The target is a leucine-rich repeat domain-containing protein from Cyanophyceae.

Target sequence: MTAQEVLELIQRAKDERAWELDLSNKNLTEIPPEIAQLTSLPRLDLGHNQIREIPEALAQLTSLQGLYLNNNQIRKIPGALAQLTSLRFLLLSNNPGDLRRNNIPARQSLCRRIRQAINGTLSKRKSPARNQQR

Starting nanobody, numbered sequentially along the chain: QVQLQESGGGLVQAGGSLRLSCAASGSTISDYIMGWYRQAPGKQRELLASINPNGITDYADSVKDRFTISRDNAKNTVYLQINSLKPEDTAVYYCNSRKIPEYGPPETYWGQGTQVTVSS

Predicted starting complex, target first:
Amino acid sequence: MTAQEVLELIQRAKDERAWELDLSNKNLTEIPPEIAQLTSLPRLDLGHNQIREIPEALAQLTSLQGLYLNNNQIRKIPGALAQLTSLRFLLLSNNPGDLRRNNIPARQSLCRRIRQAINGTLSKRKSPARNQQR
Amino acid sequence: QVQLQESGGGLVQAGGSLRLSCAASGSTISDYIMGWYRQAPGKQRELLASINPNGITDYADSVKDRFTISRDNAKNTVYLQINSLKPEDTAVYYCNSRKIPEYGPPETYWGQGTQVTVSS
């Protein structure tokens, strides 16, 4: 998917106040910075891409309840993600490295929820059913 | 299941104010995105305001300077303060709740609505 096509999907999701933006399986190598415009978005699916880094700007999506980053090339979780206070679902299965050591500081309740999800998603071959059709 | 009941509507003169309430039962609303909508006769239902579980709000441009959404999770209730009312604000006002599941579309529940009538 081209960078311009991704930008068009982001703008459409903003204009429609979409409950989800599905960018899964788009051969993405990065999370576009324009994603930070979606401050009201409840669910973001970036699964099955080639993303290597989670930008700090993703923390601006403070309405997110679900963030799916399974099946990517992510090696660490930025501490800024502790700002995602609405987050209930974080899917990180099938990523390289030991994401547990790059976790957000443990004193915040959000940090505890993110750490729990990361620990559950680092189990090999125990991907949630993220590939289930809707 | 969440059941929602709106109250606080009525007849008010232009320039006046009302406080709408939406009492929830059946489940706590602490994990839900709560919203207020309105529908005038012959028009589509429109979103006015929403508030997520951590208190972040979003407003339609047409009302953002006059309307304020708030929530009280201890009372399982959401509010809409509607100020500087105009005849164009005459509509049935609905509360809704949305729970975002891990997969699939939102679980959405609606109230029966409360009438707001603004006289000139």
């Amino acid at each position: 998917m081209t960078a311009q096509e991704v930008l068009e999907l982001i703008q459409r999701a903003k204009d429609e106040r979409a409950w989800e933006l599905d960018l899964s399986n788009k051969n993405l190598t990065e999370i576009p910075p324009e994603i930070a415009q979606l401050t009201s978005l409840p669910r973001l699916d970036l699964g099955h891409n080639q993303i290597r880094e989670i930008p700090e700007a993703l923390a601006q999506l403070t309405s997110l309840q679900g963030l799916y980053l399974n099946n990517n090339q992510i090696r660490k979780i930025p501490g800024a993600l502790a700002q995602l206070t609405s987050l209930r679902f974080l899917l990180l299965s099938n990523n390289p490295g030991d994401l547990r050591r790059n976790n957000i500081p443990a004193r915040q309740s959000l940090c505890r929820r993110i750490r729990q999800a990361i620990n559950g998603t680092l189990s090999k071959r125990k991907s949630p059913a993220r590939n289930q059709q809707r | 299941q969440v059941q929602l009941q709106e109250s606080g509507g009525g007849l008010v003169q232009a320039g006046g104010s009302l406080r709408l309430s939406c009492a929830a039962s059946g489940s706590t609303i602490s994990d839900y995105i709560m919203g207020w909508y309105r529908q005038a006769p012959g028009k589509q239902r429109e979103l006015l305001a929403s508030i997520n579980p951590n208190g972040i709000t979003d407003y339609a441009d047409s009302v953002k300077d006059r309307f304020t959404i708030s929530r009280d999770n201890a009372k399982n209730t959401v509010y809409l303060q509607i100020n500087s009312l105009k005849p164009e604000d005459t509509a049935v006002y609905y509360c809704n709740s949305r729970k975002i599941p891990e997969y699939g579309p939102p679980e959405t529940y609606w109230g029966q609505g409360t009438q707001v009538t603004v006289s000139s």

Every structure and outcome here is a model's prediction, not a laboratory measurement.

## Mutant 1

Problem: Is Asn54His + Pro101Ala + Gly104Tyr predicted to bind more tightly than the starting template?

Solution: No, far less tightly, and it cannot be placed reliably on the target. In the template, CDR2's Asn54 hydrogen-bonds to target Thr85 and Ser86, while the backbone of CDR3's Pro101 and Gly104 bonds to target Arg43. Replacing proline and glycine may reshape that loop, but the three effects cannot be separated.

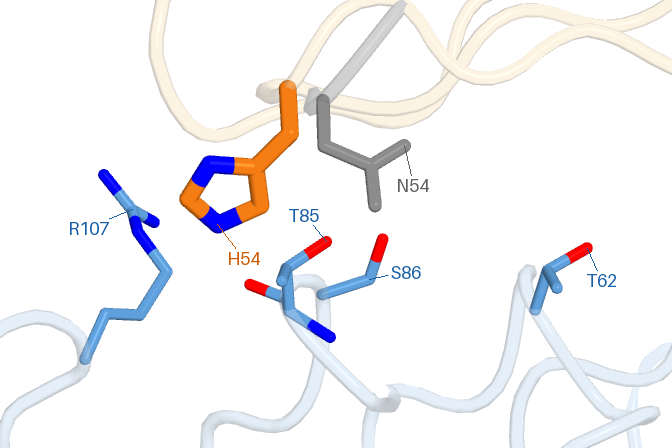
Asn54His near target Thr62, Thr85 and Ser86, with the old side chain gray, the new one orange and target residues blue. The close-ups each come from a single predicted structure, whose polar contacts are dashed; a bond that most other predictions lack is treated as absent in the text.

## Mutant 2

Problem: Sort Asn54Asp + Asp58Glu + Tyr103Arg by predicted binding: stronger, weaker or unchanged?

Solution: Much weaker, with no dependable binding position. The template's Asp58 forms a salt bridge with target Arg17 and a hydrogen bond with target Ser40, which a longer acid might overshoot. Also at risk are Asn54's hydrogen bonds and Tyr103's contact with target Arg130.

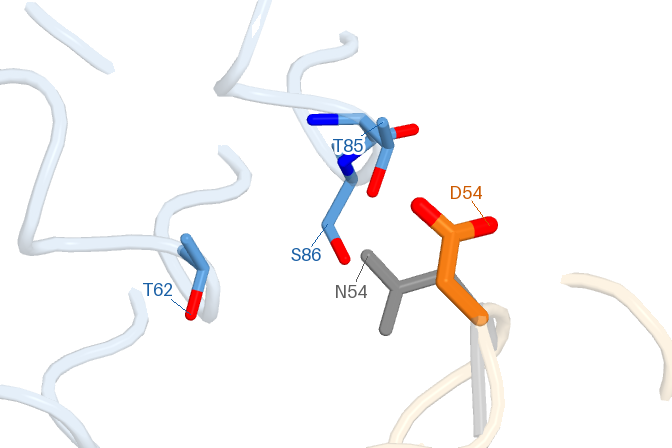
Asn54Asp, laid onto the template's pose, near target Thr62, Thr85 and Ser86.

## Mutant 3

Problem: Would Glu102Met be expected to mature affinity?

Solution: Yes, predicted affinity improves, and this becomes the template. The glutamate lies against target Phe89, with backbone hydrogen bonds to target Arg43 and Tyr68. Methionine gives up the Arg43 bond, keeps the rest and also reaches target Leu91. A flexible, nonpolar side chain probably suits this hydrophobic patch on the target's strands better than a charge does.

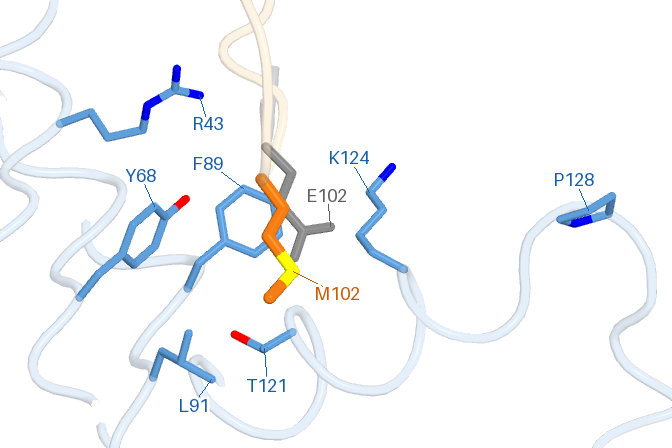
Glu102Met among target Arg43, Tyr68, Phe89 and Leu91.

## Mutant 4

Problem: Predicted gain, loss or no change from Met102Ile?

Solution: A large loss, leaving no trustworthy docked structure. Being hydrophobic is evidently not enough. Glutamate and methionine both extend before any branching, whereas isoleucine branches beside the backbone. It may fall short of target Phe89 and Leu91 or disturb the backbone bond to target Tyr68.

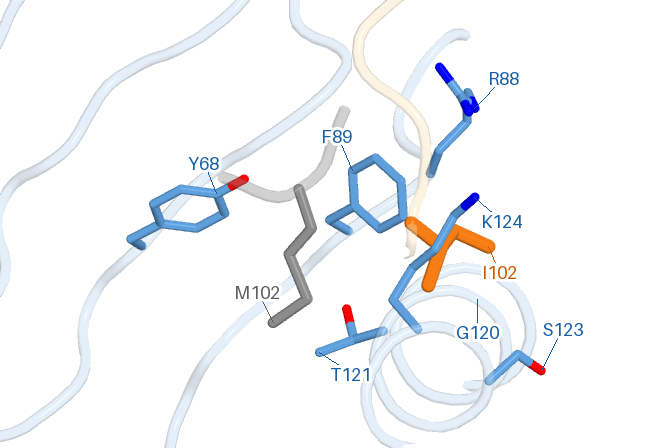
Met102Ile, overlaid on the template's pose, near target Tyr68, Arg88 and Phe89.

## Mutant 5

Problem: Does Met102Ile + Pro105Asp sacrifice predicted binding strength?

Solution: Yes, heavily, and the placement is again uncertain. Pro105 rests against target Trp19, an aromatic surface better suited to a proline ring than to a charge. But Met102Ile alone already causes a large loss, so the aspartate's own cost is unknown.

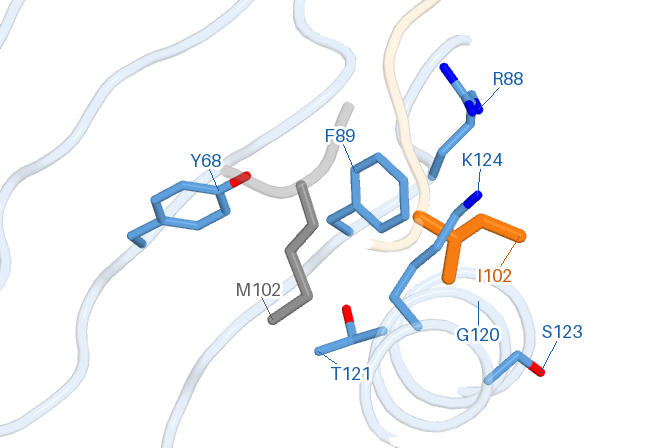
Met102Ile on the template's pose, beside target Tyr68, Arg88 and Phe89.

## Mutant 6

Problem: With Ile100Pro + Gly104Thr, would you expect a stronger or weaker binder?

Solution: Far weaker in the prediction, with no settled fit. The template's Ile100 lies against target Pro42, Arg43 and Gln65, and its backbone bonds to target Arg88. Proline restricts the backbone and removes its amide hydrogen, while threonine may hinder the shape that lets Gly104 bond to target Arg43. Either could be responsible.

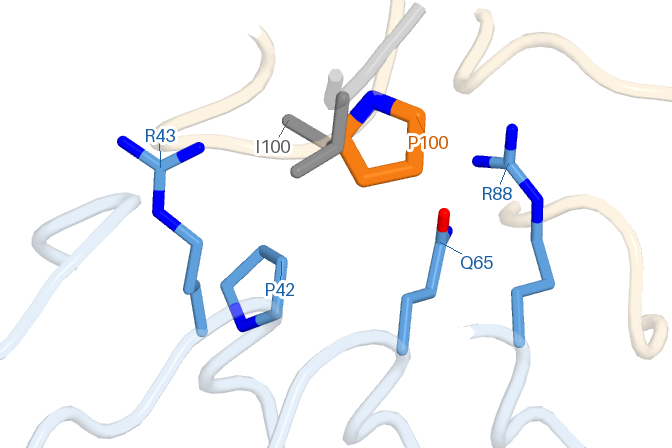
Ile100Pro, placed on the template's pose, among target Pro42, Arg43, Gln65 and Arg88.

## Mutant 7

Problem: Is Ile56Gly predicted to bind more tightly than the template?

Solution: No, about as tightly, so the template stays. CDR2's Ile56 touches target Thr62, whereas glycine makes no lasting contact. Elsewhere, the binder's Tyr103 picks up target Arg134. The isoleucine seems dispensable, although that new contact may offset its removal.

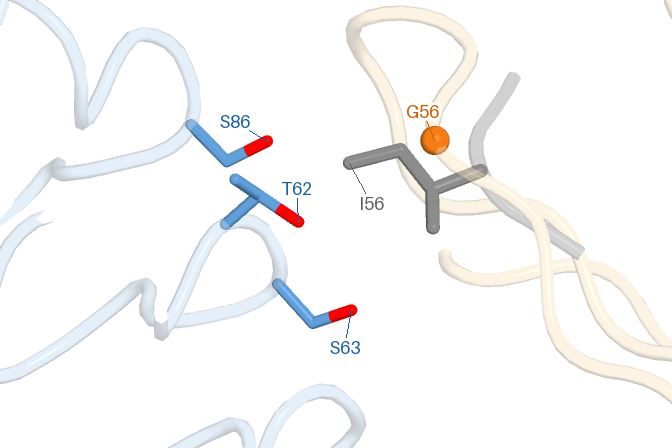
Ile56Gly near target Thr62, Ser63 and Ser86.

## Mutant 8

Problem: Which predicted bin takes Asp58Gly + Ile100Asp + Tyr103His: stronger, weaker or unchanged?

Solution: Much weaker, with no credible arrangement on the target. Glycine cannot make Asp58's salt bridge to target Arg17, and aspartate puts a charge where Ile100 meets target Pro42. These seem likelier causes than replacing Tyr103, which in the current template only grazes target Arg43, Tyr68 and Leu91.

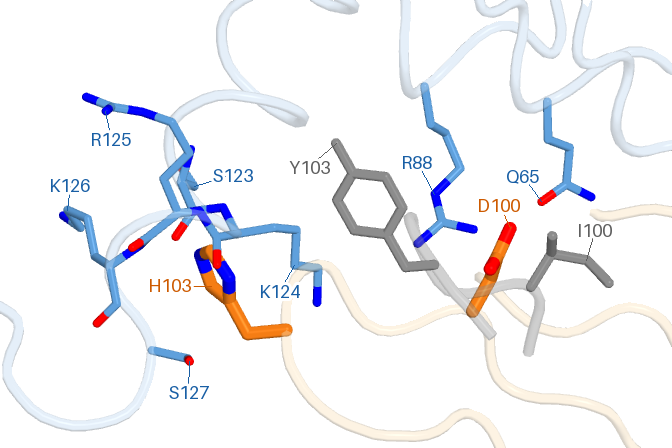
Ile100Asp and Tyr103His, laid onto the template's pose, with target Gln65, Arg88 and Ser123 through Ser127.

## Mutant 9

Problem: Would Ile56Met + Tyr59Ser + Pro106Trp count as affinity-maturing in the model?

Solution: No, predicted affinity erodes sharply and the docking is unreliable. Ile56's contact with target Thr62 has already looked expendable, and Tyr59 bonds to target Arg17 through its backbone, which serine could also do. That leaves some suspicion on Pro106, since tryptophan may be too bulky for its place against target Trp19.

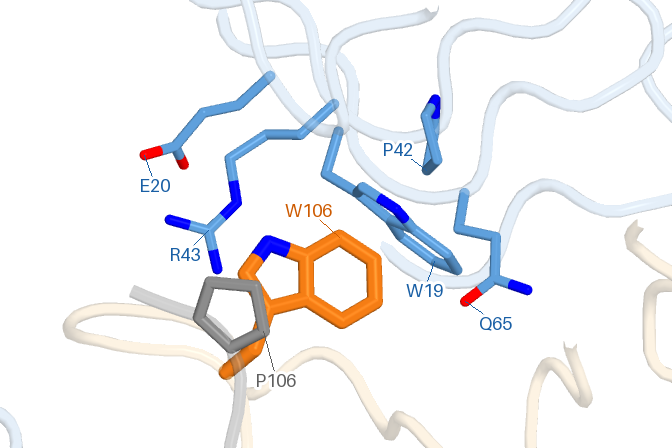
Pro106Trp near target Trp19, Glu20, Pro42 and Arg43.

## Mutant 10

Problem: Does the model give a gain, a loss or no change for Asn52Leu + Gly104Glu?

Solution: A large predicted loss, with no clear binding mode. Leucine cannot make Asn52's side-chain hydrogen bond to target Ser63. Meanwhile Gly104, whose backbone bonds to target Arg43, again acquires a side chain. It may need glycine's conformational freedom, though it has not been changed alone.

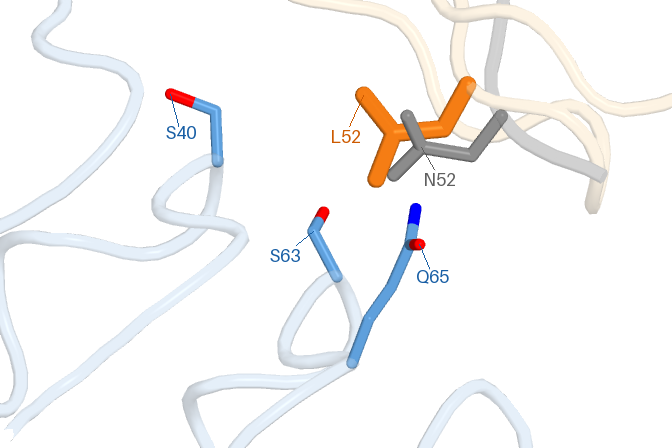
Asn52Leu beside target Ser40, Ser63 and Gln65.

## Mutant 11

Problem: Is predicted binding strength sacrificed by Ile56Arg + Lys99Ala + Pro106Leu?

Solution: Yes, a great deal, and the complex cannot be modelled with confidence. Removing Lys99's charge near target Arg88 ought to ease repulsion. Any such benefit may be outweighed by a long, charged arginine beside target Thr62, or by losing Pro106's ring against target Trp19.

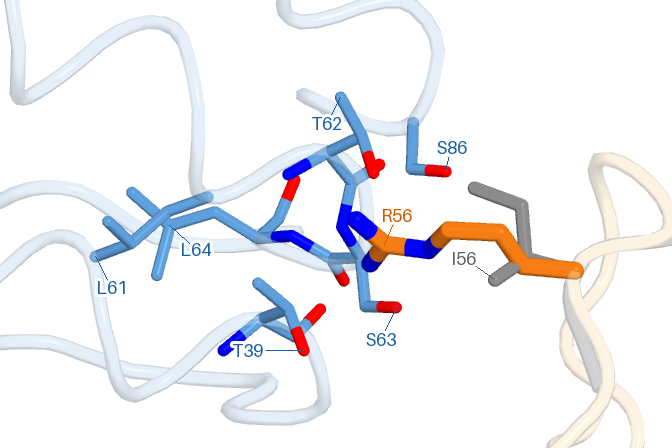
Ile56Arg, overlaid on the template's pose, near target Thr39, Thr62, Ser63 and Ser86.

## Mutant 12

Problem: Would Asp58Gly + Tyr59Arg make a stronger or weaker predicted binder?

Solution: Far weaker, with its position on the target unresolved. Both template residues engage target Arg17, Asp58 by charge and Tyr59 by its backbone, and Asp58 also holds target Ser40. Removing the acid while adding a positive charge plausibly turns attraction into repulsion.

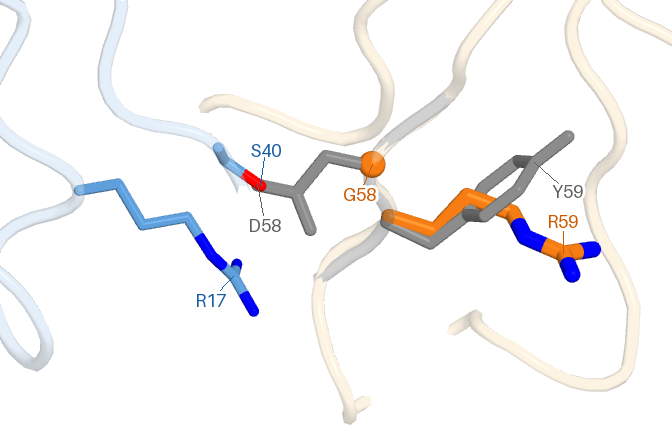
Asp58Gly and Tyr59Arg, set on the template's pose, near target Arg17 and Ser40.

## Mutant 13

Problem: Is Asn52His + Pro53Ile + Ile56Gly expected to bind more tightly than the template?

Solution: Yes, it is predicted to be tighter, and all three mutations carry forward. His52 trades a hydrogen bond to target Ser63 for contact with both Ser40 and Ser63. Where Pro53 only brushes target Gln65, Ile53 settles against Gln65 and Ser86. Gly56 leaves target Thr62, and the binder's Asn54 now bonds to that residue's backbone instead of target Thr85 and Ser86. Since Ile56Gly alone changes little, the gain probably involves fuller packing at positions 52 and 53.

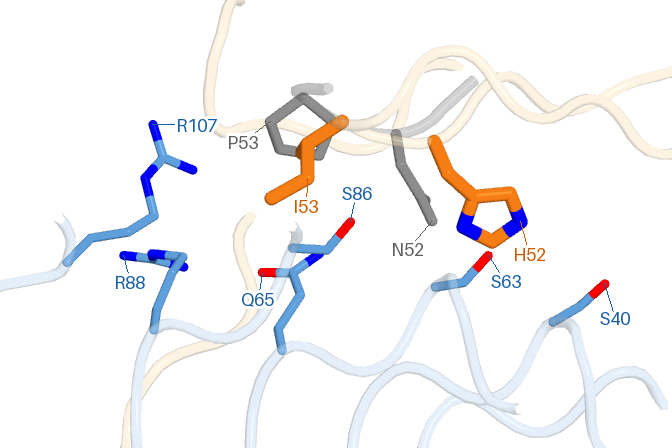
Asn52His and Pro53Ile near target Ser40, Ser63, Gln65 and Ser86.

## Mutant 14

Problem: Stronger, weaker or unchanged: where does the prediction put Tyr32Asn + Glu107Asp?

Solution: Stronger, making this the new template. Neither position 32 in CDR1 nor 107 in CDR3 touches the target consistently, before or after, so the contacts do not explain the gain.

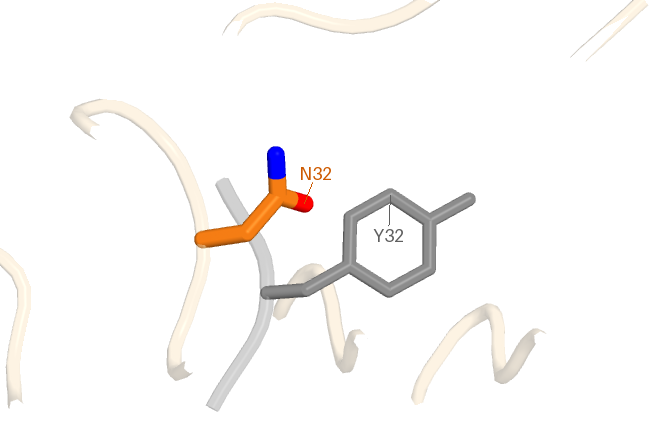
Tyr32Asn, with no target residue close enough to be drawn.

## Mutant 15

Problem: Would Ile33Asn + Tyr103Met be expected to mature affinity?

Solution: No, predicted affinity falls steeply. CDR1's Ile33 lies against target Pro42, whereas asparagine hydrogen-bonds to target Gln65. Met103 keeps only a faint touch on target Arg43, dropping Tyr68 and Leu91. The binder's Asp31 gains a salt bridge with target Arg88 and His52 bonds to target Ser63's backbone, but His52's packing and Asp58's hydrogen bond with target Ser40 are lost. The new polar bonds apparently do not repay what is given up.

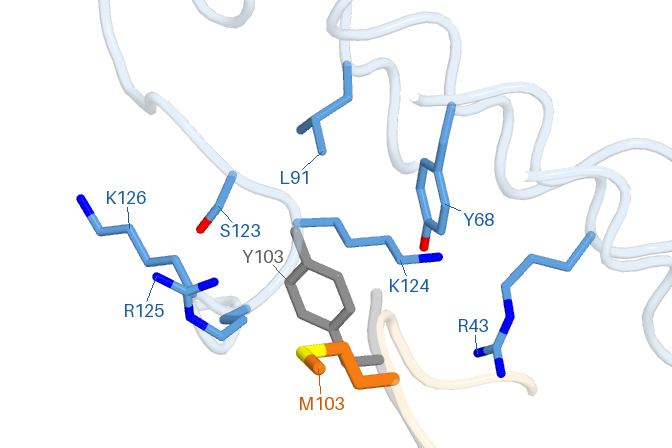
Tyr103Met near target Arg43, Tyr68 and Leu91.

## Mutant 16

Problem: Predicted gain, loss or no change from Arg98Lys + Lys99Leu + Pro101Arg?

Solution: A gain, and these CDR3 mutations are kept. Lys98 loses arginine's slight contact with target Trp19, Leu99 skims target Arg88 as lysine does, and Arg101 preserves the backbone bond to target Arg43. Removing a positive charge near Arg88 may help, but the contacts change too little to explain the result. They do show that position 101 can make its bond without proline.

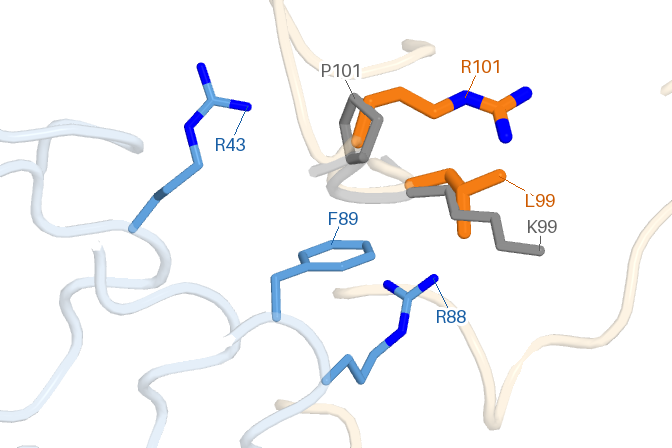
Pro101Arg and Lys99Leu near target Arg43, Arg88 and Phe89.

## What this target wants

Mutant 16 is the best design overall, with a confidently modelled interface and far better predicted binding than the start. It carries Tyr32Asn + Asn52His + Pro53Ile + Ile56Gly + Arg98Lys + Lys99Leu + Pro101Arg + Glu102Met + Glu107Asp.

Final sequence: QVQLQESGGGLVQAGGSLRLSCAASGSTISDNIMGWYRQAPGKQRELLASIHINGGTDYADSVKDRFTISRDNAKNTVYLQINSLKPEDTAVYYCNSKLIRMYGPPDTYWGQGTQVTVSS

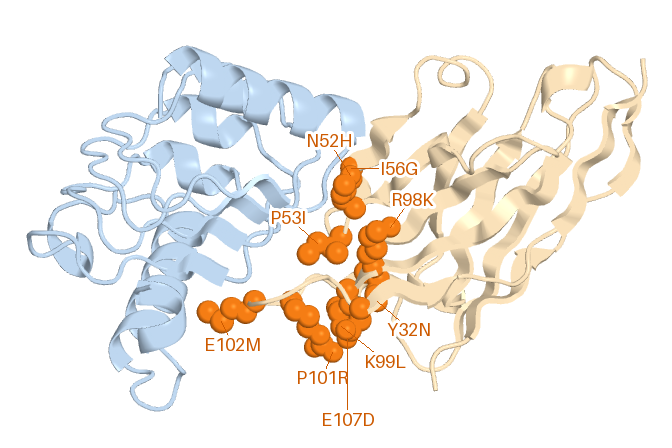
The final complex, with the target pale blue, the binder pale orange and side chains that differ from the start as orange spheres.

The predictions favor a CDR3 whose backbone bonds to target Arg43, Tyr68 and Arg88. The clearest side-chain preference is at binder position 102, where flexible, nonpolar methionine covers target Phe89 and Leu91, outperforming glutamate and, by far, isoleucine. The best design also keeps hydrophobic Ile33 and Ile100 against target Pro42, a small Gly104, and the rings of Pro105 and Pro106 against target Trp19.

In CDR2, the predictions favor the short acid Asp58 facing target Arg17 and Ser40, supported by Tyr59's backbone. His52 and Ile53 pack against the target loops bearing Ser40, Ser63, Gln65 and Ser86, and polar Asn54 bonds to target Thr62. Position 56 needs no side chain.

The predictions argue most directly against isoleucine at 102. They also discourage replacing Asp58, Ile100, Gly104 or Pro106, or trading Ile33's packing for a polar bond, though those warnings rest on mutations made in combination.